A minibinder against an ABM domain-containing protein

The starting design was a 76-residue minibinder directed at an ABM domain-containing protein from Actinomycetota, of which the target sequence may represent one domain.

Target sequence: MSKITLIAKLTAAEGKNDELETVLQGVCDASVEEDGLEIYSAHRANDQDGVYYFFEMYQDGEALAIHGKGDGMKAAMGKFGGLLAGAPEITLMTPLAAKGLDI

Starting design: DDDANVIYFFFLEMLRYYVHNKLIFLSVNFVADLKSGLSLYSIKFELGGQPFSALVEAKSARQAERKLRRFIERQR

Predicted structure:
Amino acid sequence: MSKITLIAKLTAAEGKNDELETVLQGVCDASVEEDGLEIYSAHRANDQDGVYYFFEMYQDGEALAIHGKGDGMKAAMGKFGGLLAGAPEITLMTPLAAKGLDI
Amino acid sequence: DDDANVIYFFFLEMLRYYVHNKLIFLSVNFVADLKSGLSLYSIKFELGGQPFSALVEAKSARQAERKLRRFIERQR
């Protein structure tokens, strides 16, 4: 089974950039506990104030399902409350080729 | 978790604000097969013009849509 990659675009609510960045750091730090979550990184969009991108890589569909259902995700949802201007825009992808990723 | 209603949403609070609006499905896409014999589906949808994404465990795309619709109804 191939690995699964995902990009999530998050847009901070007005005036919430700093708070959102703090939460993003915290969820990335906490992600080390998820064995099947292989890459979990947050990025600031250089040309779009308040826009952030997560890049995520999962060992397989089981790992993605566990992440989506887990207590860690539920706790993270609480920390994002009020910080986002809208729902994240999610794009699921299949790895095609990489340098620096174990696809 | 036995219904395999895995809904990947950061935004239950925001979802609940829009839940009384008309649900419009935009797409349902297969993601992966699971060990349970179910598959993981990605659903994009709108409530009152606000886009959302969910992941749903189901036997088919049609079942994934039905599970999501039931979930939305339960939030109302």

All structures and binding effects were computed, not measured, and may be mistaken.

The binder's strands lay across both helical and strand surfaces of the target. On the helical side, binder Tyr8 met target His67 and Gly68, Leu34 met Gly61 and Glu62, and Leu40 and Leu55 shared Leu64. From the binder's loops, Phe10 reached Met77 and the Lys35 backbone hydrogen-bonded to Glu62. On the target's strands, binder Val31 covered Ile4 and Leu92, while Ser53 rested on Ile90 and Lys44 hydrogen-bonded to its backbone. Binder Phe11, Met14 and Phe52 lay along the target loop from Leu84 to Pro88. Each trial altered the best design so far, called the template.

Trial 1. Checked in silico, S36D appeared to leave binding about the same. Neither serine nor aspartate at this binder loop position held a contact with the target, which probably explains why the added charge was tolerated. Binder Tyr8 lost its contact with target His67 at no evident cost. The starting design remained the template.

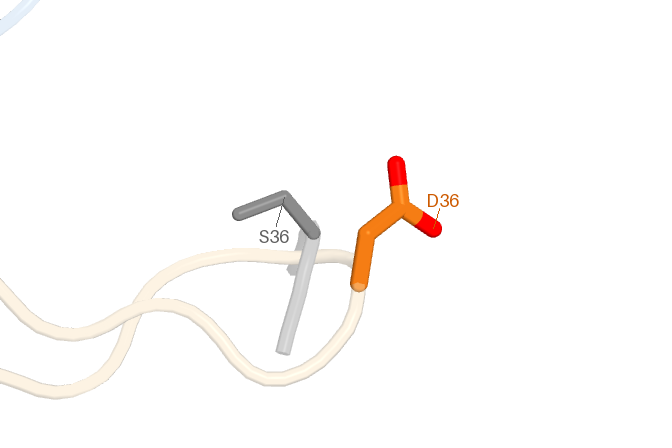
S36D, with the old side chain gray and the new one orange; target residues, blue in the close-ups, are here too distant to be drawn. In every panel, a dashed line is a polar contact in that particular model; the text goes by what most predictions agree on, which may be fewer bonds.

Trial 2. The V31F/P51K change was predicted to hurt binding. On the binder's second strand, Phe31 kept the valine's contacts with target Ile4 and Leu92 and added Leu64 and Met93, while binder Lys35 stopped resting against Glu62. Position 51, on the fourth strand, only grazed target Ala87 as either residue. Wider contact thus brought no benefit, although neither mutation could be blamed alone. Both were discarded.

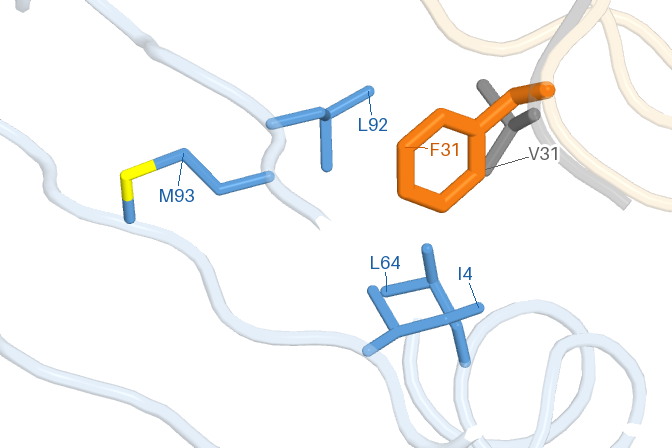
V31F beside target Ile4, Leu64, Leu92 and Met93.

Trial 3. The D33V/F52M variant was computed to bind on a par with the template, which was kept. Position 33, on the binder's second strand, stayed clear of the target. On the fourth strand, Phe52 had lain against target Ala87, whereas methionine only brushed it, suggesting that the ring's fuller contact was not essential.

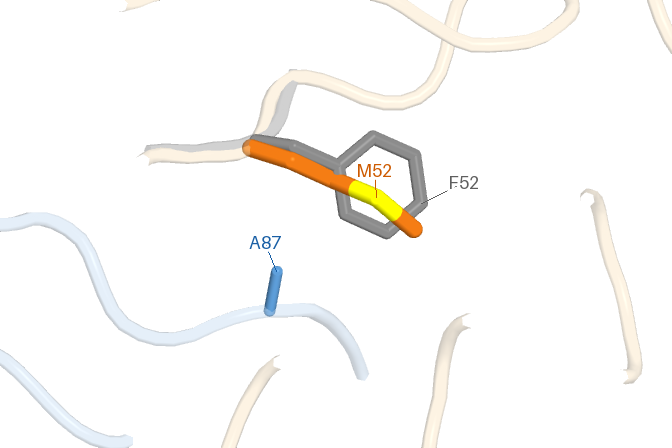
F52M beside target Ala87.

Trial 4. As modelled, E73K made the binder hold the target much as before. The site lay in the binder's second helix, where neither glutamate nor lysine had a lasting target partner, so the charge reversal presumably went unfelt at the interface. It was not retained.

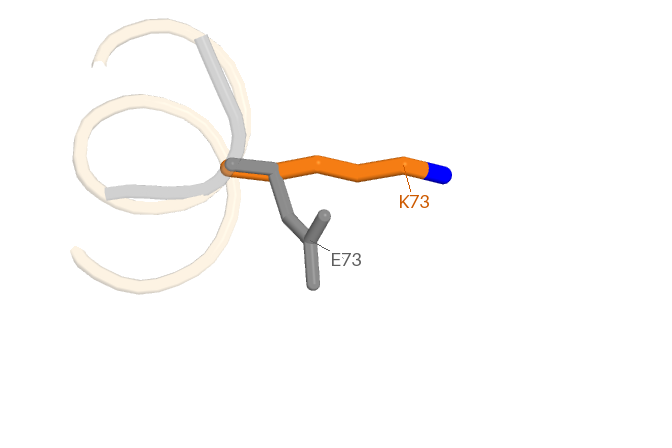
E73K, with no target residue near enough to be drawn.

Trial 5. Predicted binding improved after D1Q/I7S. On the binder's first strand, Ile7 had scarcely reached target Gly68; serine settled against it and hydrogen-bonded to its backbone. Glycine leaves the main chain accessible, which plausibly suited a small hydroxyl side chain. Binder Phe9 also gained target Ile90 and Leu40 gained Ala65, while Leu34 lost Gly61. The binder's first residue made no steady contact in either form. Both mutations entered the template.

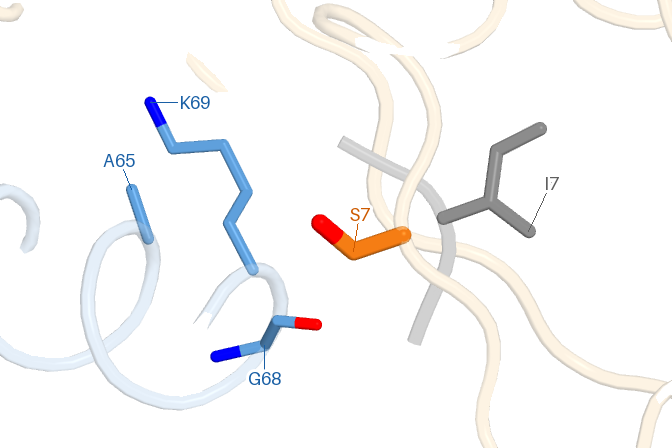
I7S beside target Ala65, Gly68 and Lys69.

Trial 6. With F11H applied, binding was expected to be enhanced. In the template, this binder loop residue now lay against target Met77, Phe80 and Gly81. Histidine kept Met77 and Gly81 but exchanged Phe80 for Gly78, and binder Leu34 gained target Ala65. A smaller, more polar ring may have better suited the exposed backbone of this glycine-rich patch. The variant became the template.

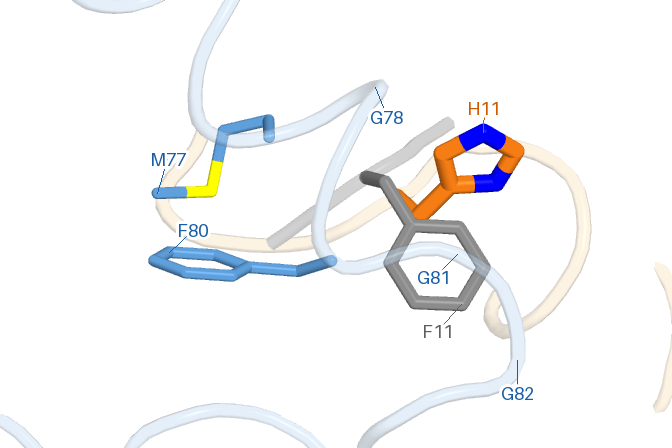
F11H among target Met77, Gly78, Phe80, Gly81 and Gly82.

Trial 7. Examined computationally, Q1D looked like an even exchange. It restored the binder's original first residue, which again had no stable contact with the target. This pointed to I7S as the source of the gain in trial 5. The template kept Gln1.

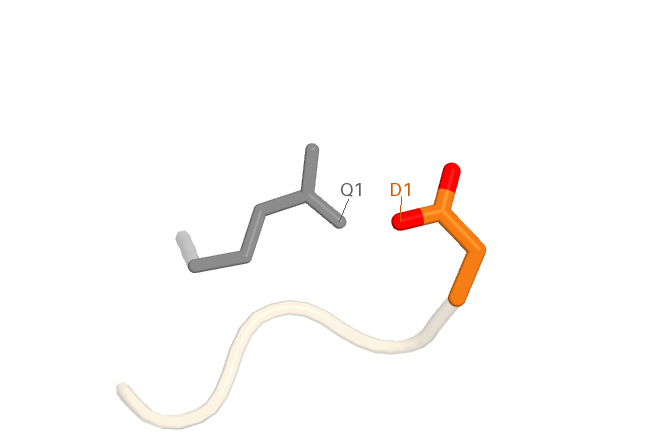
Q1D, with the old binder laid onto the new pose and no target residue close enough to be drawn.

Trial 8. The P51M change was predicted to be neutral for binding. Methionine is longer and more flexible than proline, yet from the binder's fourth strand it made the same glancing contact with target Ala87. The extra length apparently found nothing to fill, and Pro51 stayed.

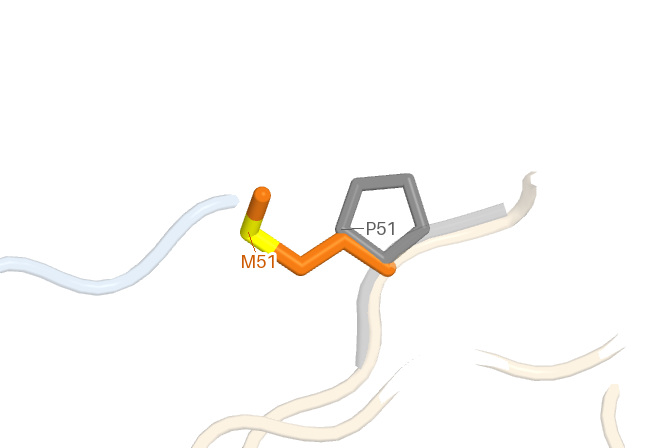
P51M, with no target residue within drawing range.

Trial 9. The F10Y/H11R/L34Y variant was computed to bind far more loosely than the template. In the binder's loop, Phe10 had skimmed target Met77, Ala87 and Pro88, and His11 had rested on Met77, Gly78 and Gly81. On its second strand, Leu34 had covered Glu62 and Ala65. Each replacement was larger, so crowding was conceivable, but the variant could not be placed reliably and offered no contacts to explain the loss. It was set aside.

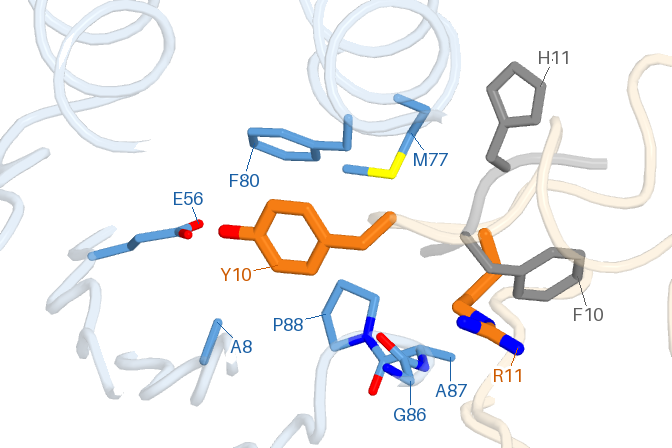
F10Y/H11R laid onto the earlier design's pose, near target residues including Met77, Phe80, Ala87 and Pro88.

Trial 10. In the model, H11V/L34S made the binder hold the target far less well. Val11 met target Phe80 and Gly81 but gave up Met77 and Gly78. Ser34 only grazed Gly61, Glu62 and Ala65, and neighbouring binder Lys35 lost its backbone hydrogen bond to Glu62. New contacts from binder Val31 and Ala32 to the target's strands did not compensate. Removing the leucine may have loosened the hold on the target helix, though its effect was not isolated. The template stood.

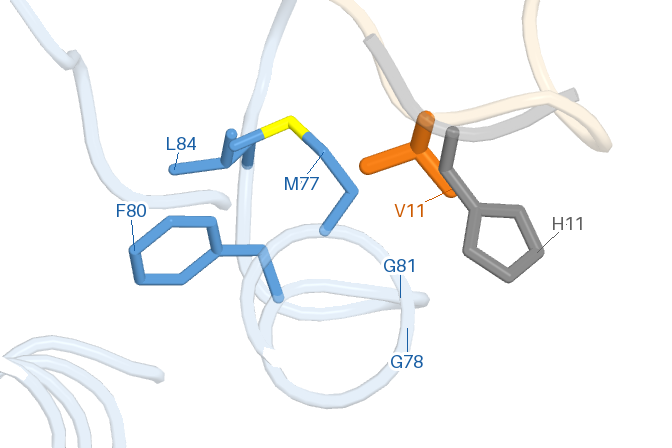
H11V among target Met77, Gly78, Phe80, Gly81 and Leu84.

Trial 11. Predicted binding deteriorated sharply after F9M/A32I. From its loop, binder Phe9 had bridged target Leu6, Met73 and Ile90, a hydrophobic cluster spanning strands and helix. Methionine lay instead on Gly68 and Met77. On the binder's second strand, Ile32 met target Ile4, whereas alanine had brushed Gly61. The whole pose shifted: binder Ser7 lost its hydrogen bond to Gly68, although the Ala4 backbone found one to Lys69. Either the missing ring or the added bulk could have displaced the binder, and neither mutation was kept.

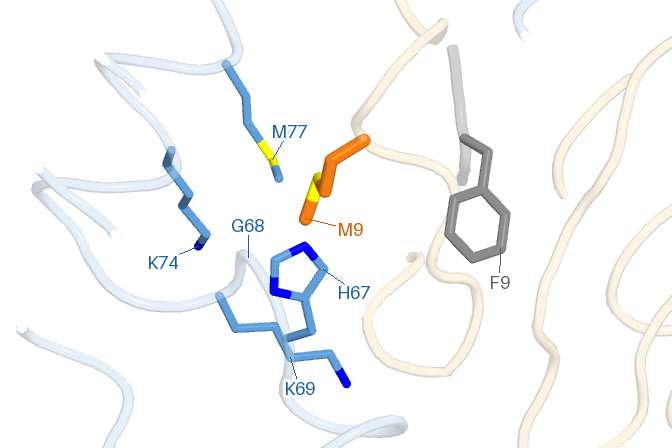
F9M, with the old binder laid onto the new pose, near target His67, Gly68, Lys69, Lys74 and Met77.

Trial 12. With Y8P/H11S/Y17K applied, binding was expected to be stronger. On the binder's first strand, Pro8 touched target Met73 and Met77 as lightly as tyrosine had. Ser11 kept only faint contact with Met77 and Gly81, and position 17, in the first helix, remained off the interface. The contacts did not explain the gain, and no single mutation could be credited. All three passed into the template.

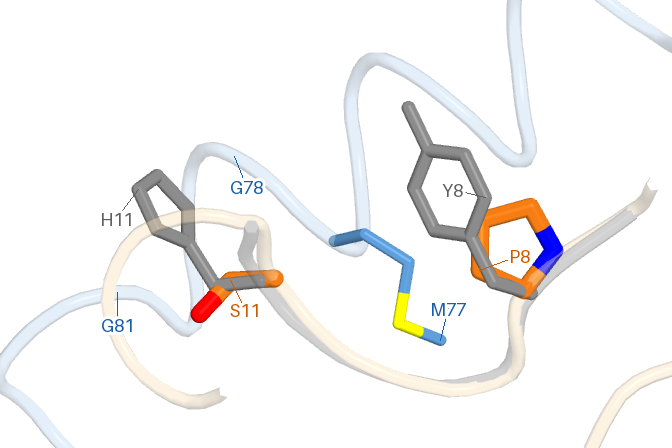
Y8P/H11S with target Met77, Gly78 and Gly81.

Trial 13. Checked in silico, F9Y/L40K looked like a large step down in binding. Binder Tyr9 preserved the contacts with target Leu6, Met73 and Ile90. On the binder's third strand, Lys40 kept Ala65 but lost Leu64. Both mutations brought polar groups to nonpolar surfaces, a hydroxyl in one case and a charge in the other, and either might have been costly to bury. The template was unchanged.

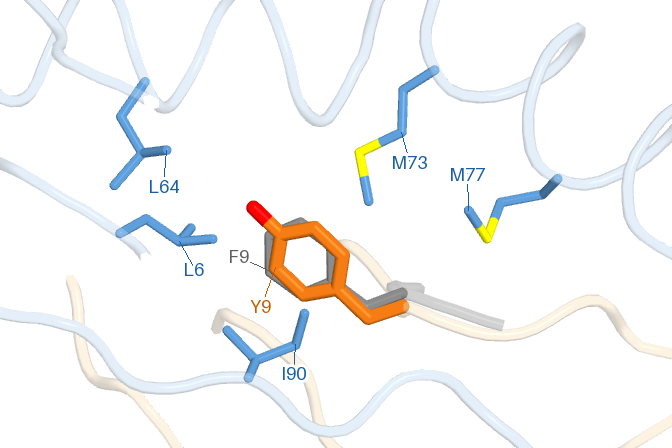
F9Y among target Leu6, Leu64, Met73, Met77 and Ile90.

Trial 14. The F9Y change alone was neutral for predicted binding. Tyrosine held target Met73 and Ile90, though not Leu6, so the site seemed to accept either aromatic ring. This implicated L40K in the preceding loss, probably because a charged side chain was a poor substitute for leucine against target Leu64. The template retained Phe9.

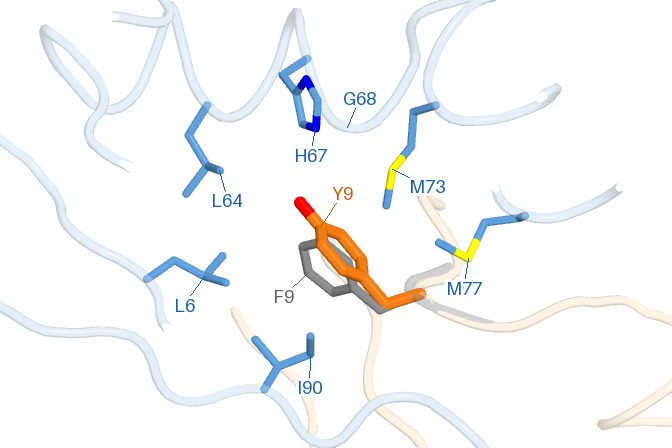
F9Y among target residues including Leu6, His67, Gly68, Met73 and Ile90.

Trial 15. The S53I variant was computed to bind more loosely than the template and was dropped. Both residues, on the binder's fourth strand, lay against target Ile90, but with isoleucine present, binder Lys44 lost its hydrogen bond to the Ile90 backbone. The branched side chain may have obstructed that bond, outweighing any benefit of a hydrophobic pairing.

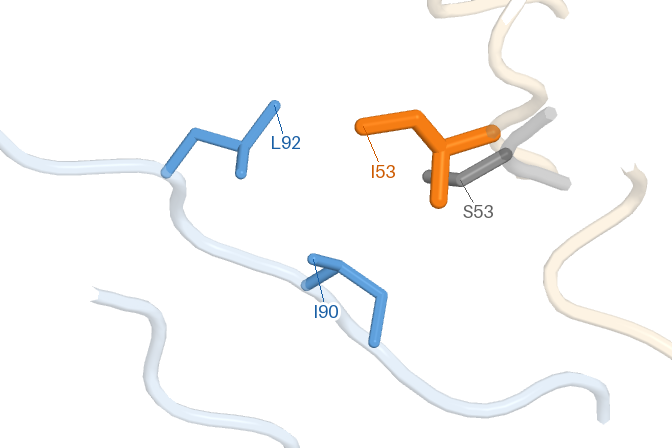
S53I beside target Ile90 and Leu92.

Trial 16. As modelled, E13N/M14L/V31F made the binder hold the target much more weakly. In the binder's first helix, Asn13 lost the glutamate's contact with target Gly81, and Leu14 kept Gly86 and Ala87 but not Leu84. Phe31 added target Ile4 and Leu64 to the valine's Leu92, and as in trial 2, its wider reach accompanied a poorer result. A weaker hold on the target loop may also have contributed, but the effects were not separated. None of the mutations was carried forward.

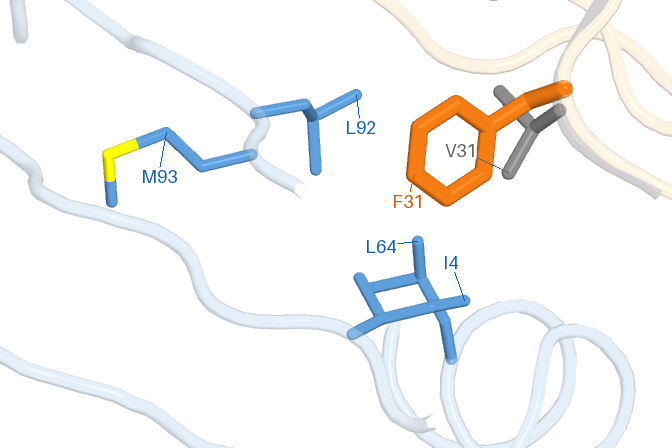
V31F with target Ile4, Leu64, Leu92 and Met93.

Trial 17. Predicted binding declined after F10V. The ring in the binder's loop had lightly spanned target Met77, Ala87 and Pro88, whereas valine pressed on Ala87 alone. Binder Met14 lost Ala87, and Ser11 gained Met77. The phenylalanine may have mattered more than its light contacts implied, perhaps by positioning its neighbours, and it stayed in the template.

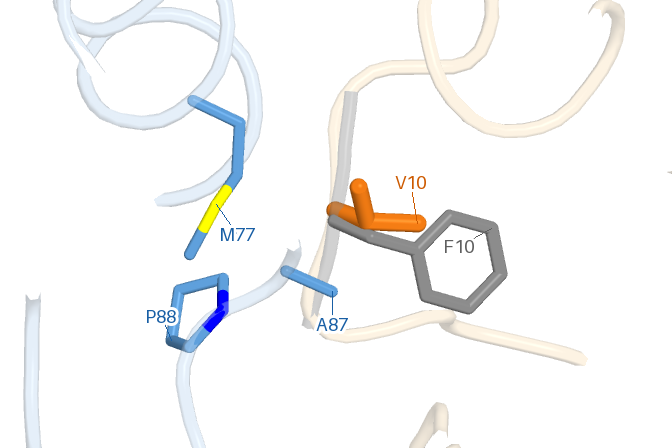
F10V beside target Met77, Ala87 and Pro88.

Trial 18. With E13L/M14I/F52I applied, binding was expected to be reduced. Binder Leu13 had no lasting contact with target Gly81, and Ile14 met that glycine in place of Leu84, Gly86 and Ala87. Ile52 still rested on Ala87. As in trial 16, a branched residue seemed unable to follow the target loop as methionine did, although the mutation at position 14 was never tested alone. The template was kept.

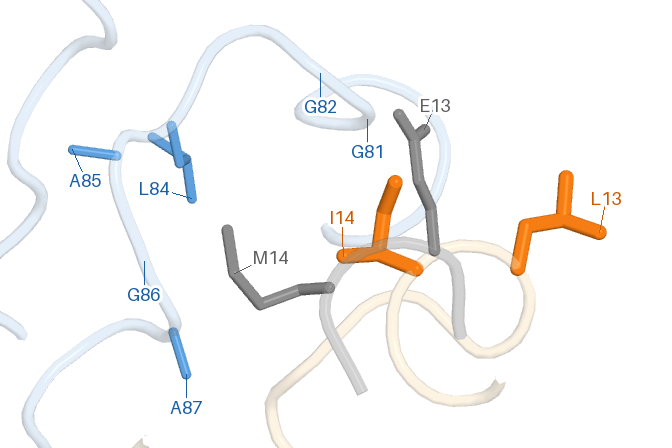
E13L/M14I near target residues including Gly81, Leu84, Gly86 and Ala87.

Trial 19. Assessed computationally, S7W/L40I appeared to weaken binding. Binder Trp7 spread over target Ala65, Gly68 and Lys69 but lacked the serine's hydrogen bond. Ile40 kept Leu64 and Ala65 and added Gly61; elsewhere, binder Ser42 gained Leu92 and Met14 lost Ala87. The extra surface plausibly failed to repay the lost bond, though a cost from L40I could not be excluded. The variant was not adopted.

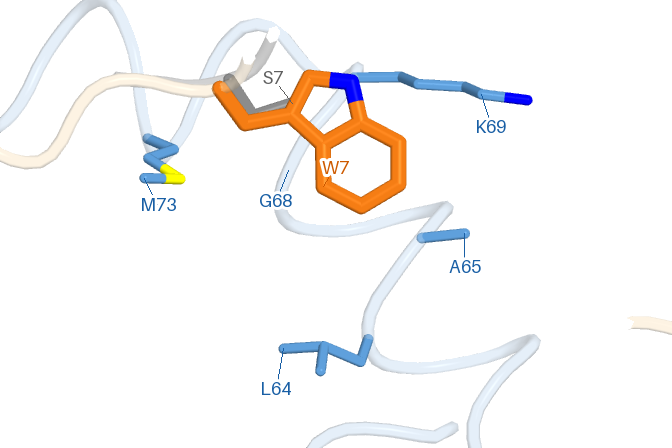
S7W among target Leu64, Ala65, Gly68, Lys69 and Met73.

The best design overall was the template from trial 12, which differed from the start by D1Q/I7S/Y8P/F11S/Y17K. It was predicted to bind far better than the start, with a confidently modelled interface.

Final design: QDDANVSPFFSLEMLRKYVHNKLIFLSVNFVADLKSGLSLYSIKFELGGQPFSALVEAKSARQAERKLRRFIERQR

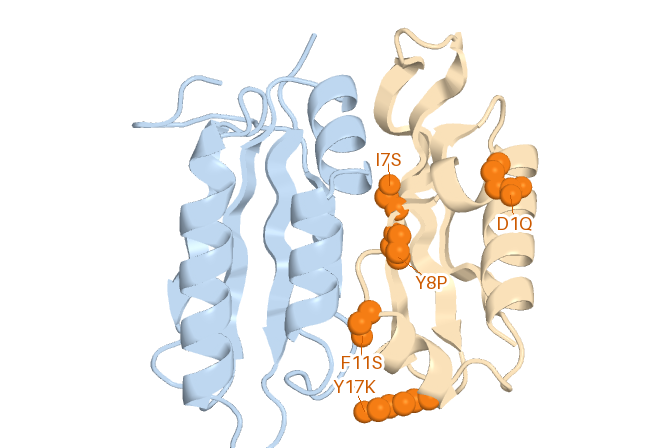
The final complex, with the target pale blue, the binder pale orange and the side chains that differ from the start as orange spheres.

Against this target, the predictions favored hydrophobic packing combined with hydrogen bonds involving the main chain. At the target's helical face, they preferred a small hydrogen-bonding residue at binder position 7, facing Gly68, and leucines at 34 and 40, covering Glu62, Leu64 and Ala65. An aromatic ring at binder position 9 suited the cluster around target Met73 and Ile90, and a small residue at 53 appeared to leave binder Lys44 free to reach the Ile90 backbone. Near the target loop, the binder fared better with phenylalanine than valine at 10 and with histidine than phenylalanine at 11, where the best design carried serine. That design also kept Glu13, Met14 and Val31, whose individual contributions remained uncertain. Binder Lys35 on target Glu62, Leu55 on Leu64 and a salt bridge from Glu57 to Lys69 added to the interface but were never varied.

The predictions disfavored lysine at binder position 40 and branched bulk at 53. Less certainly, because other mutations accompanied them, they also disfavored tryptophan at 7, methionine at 9, branched residues at 14, phenylalanine at 31, and serine or tyrosine at 34. Added contact was not rewarded when it came at the expense of a hydrogen bond to target Gly68, Glu62 or Ile90.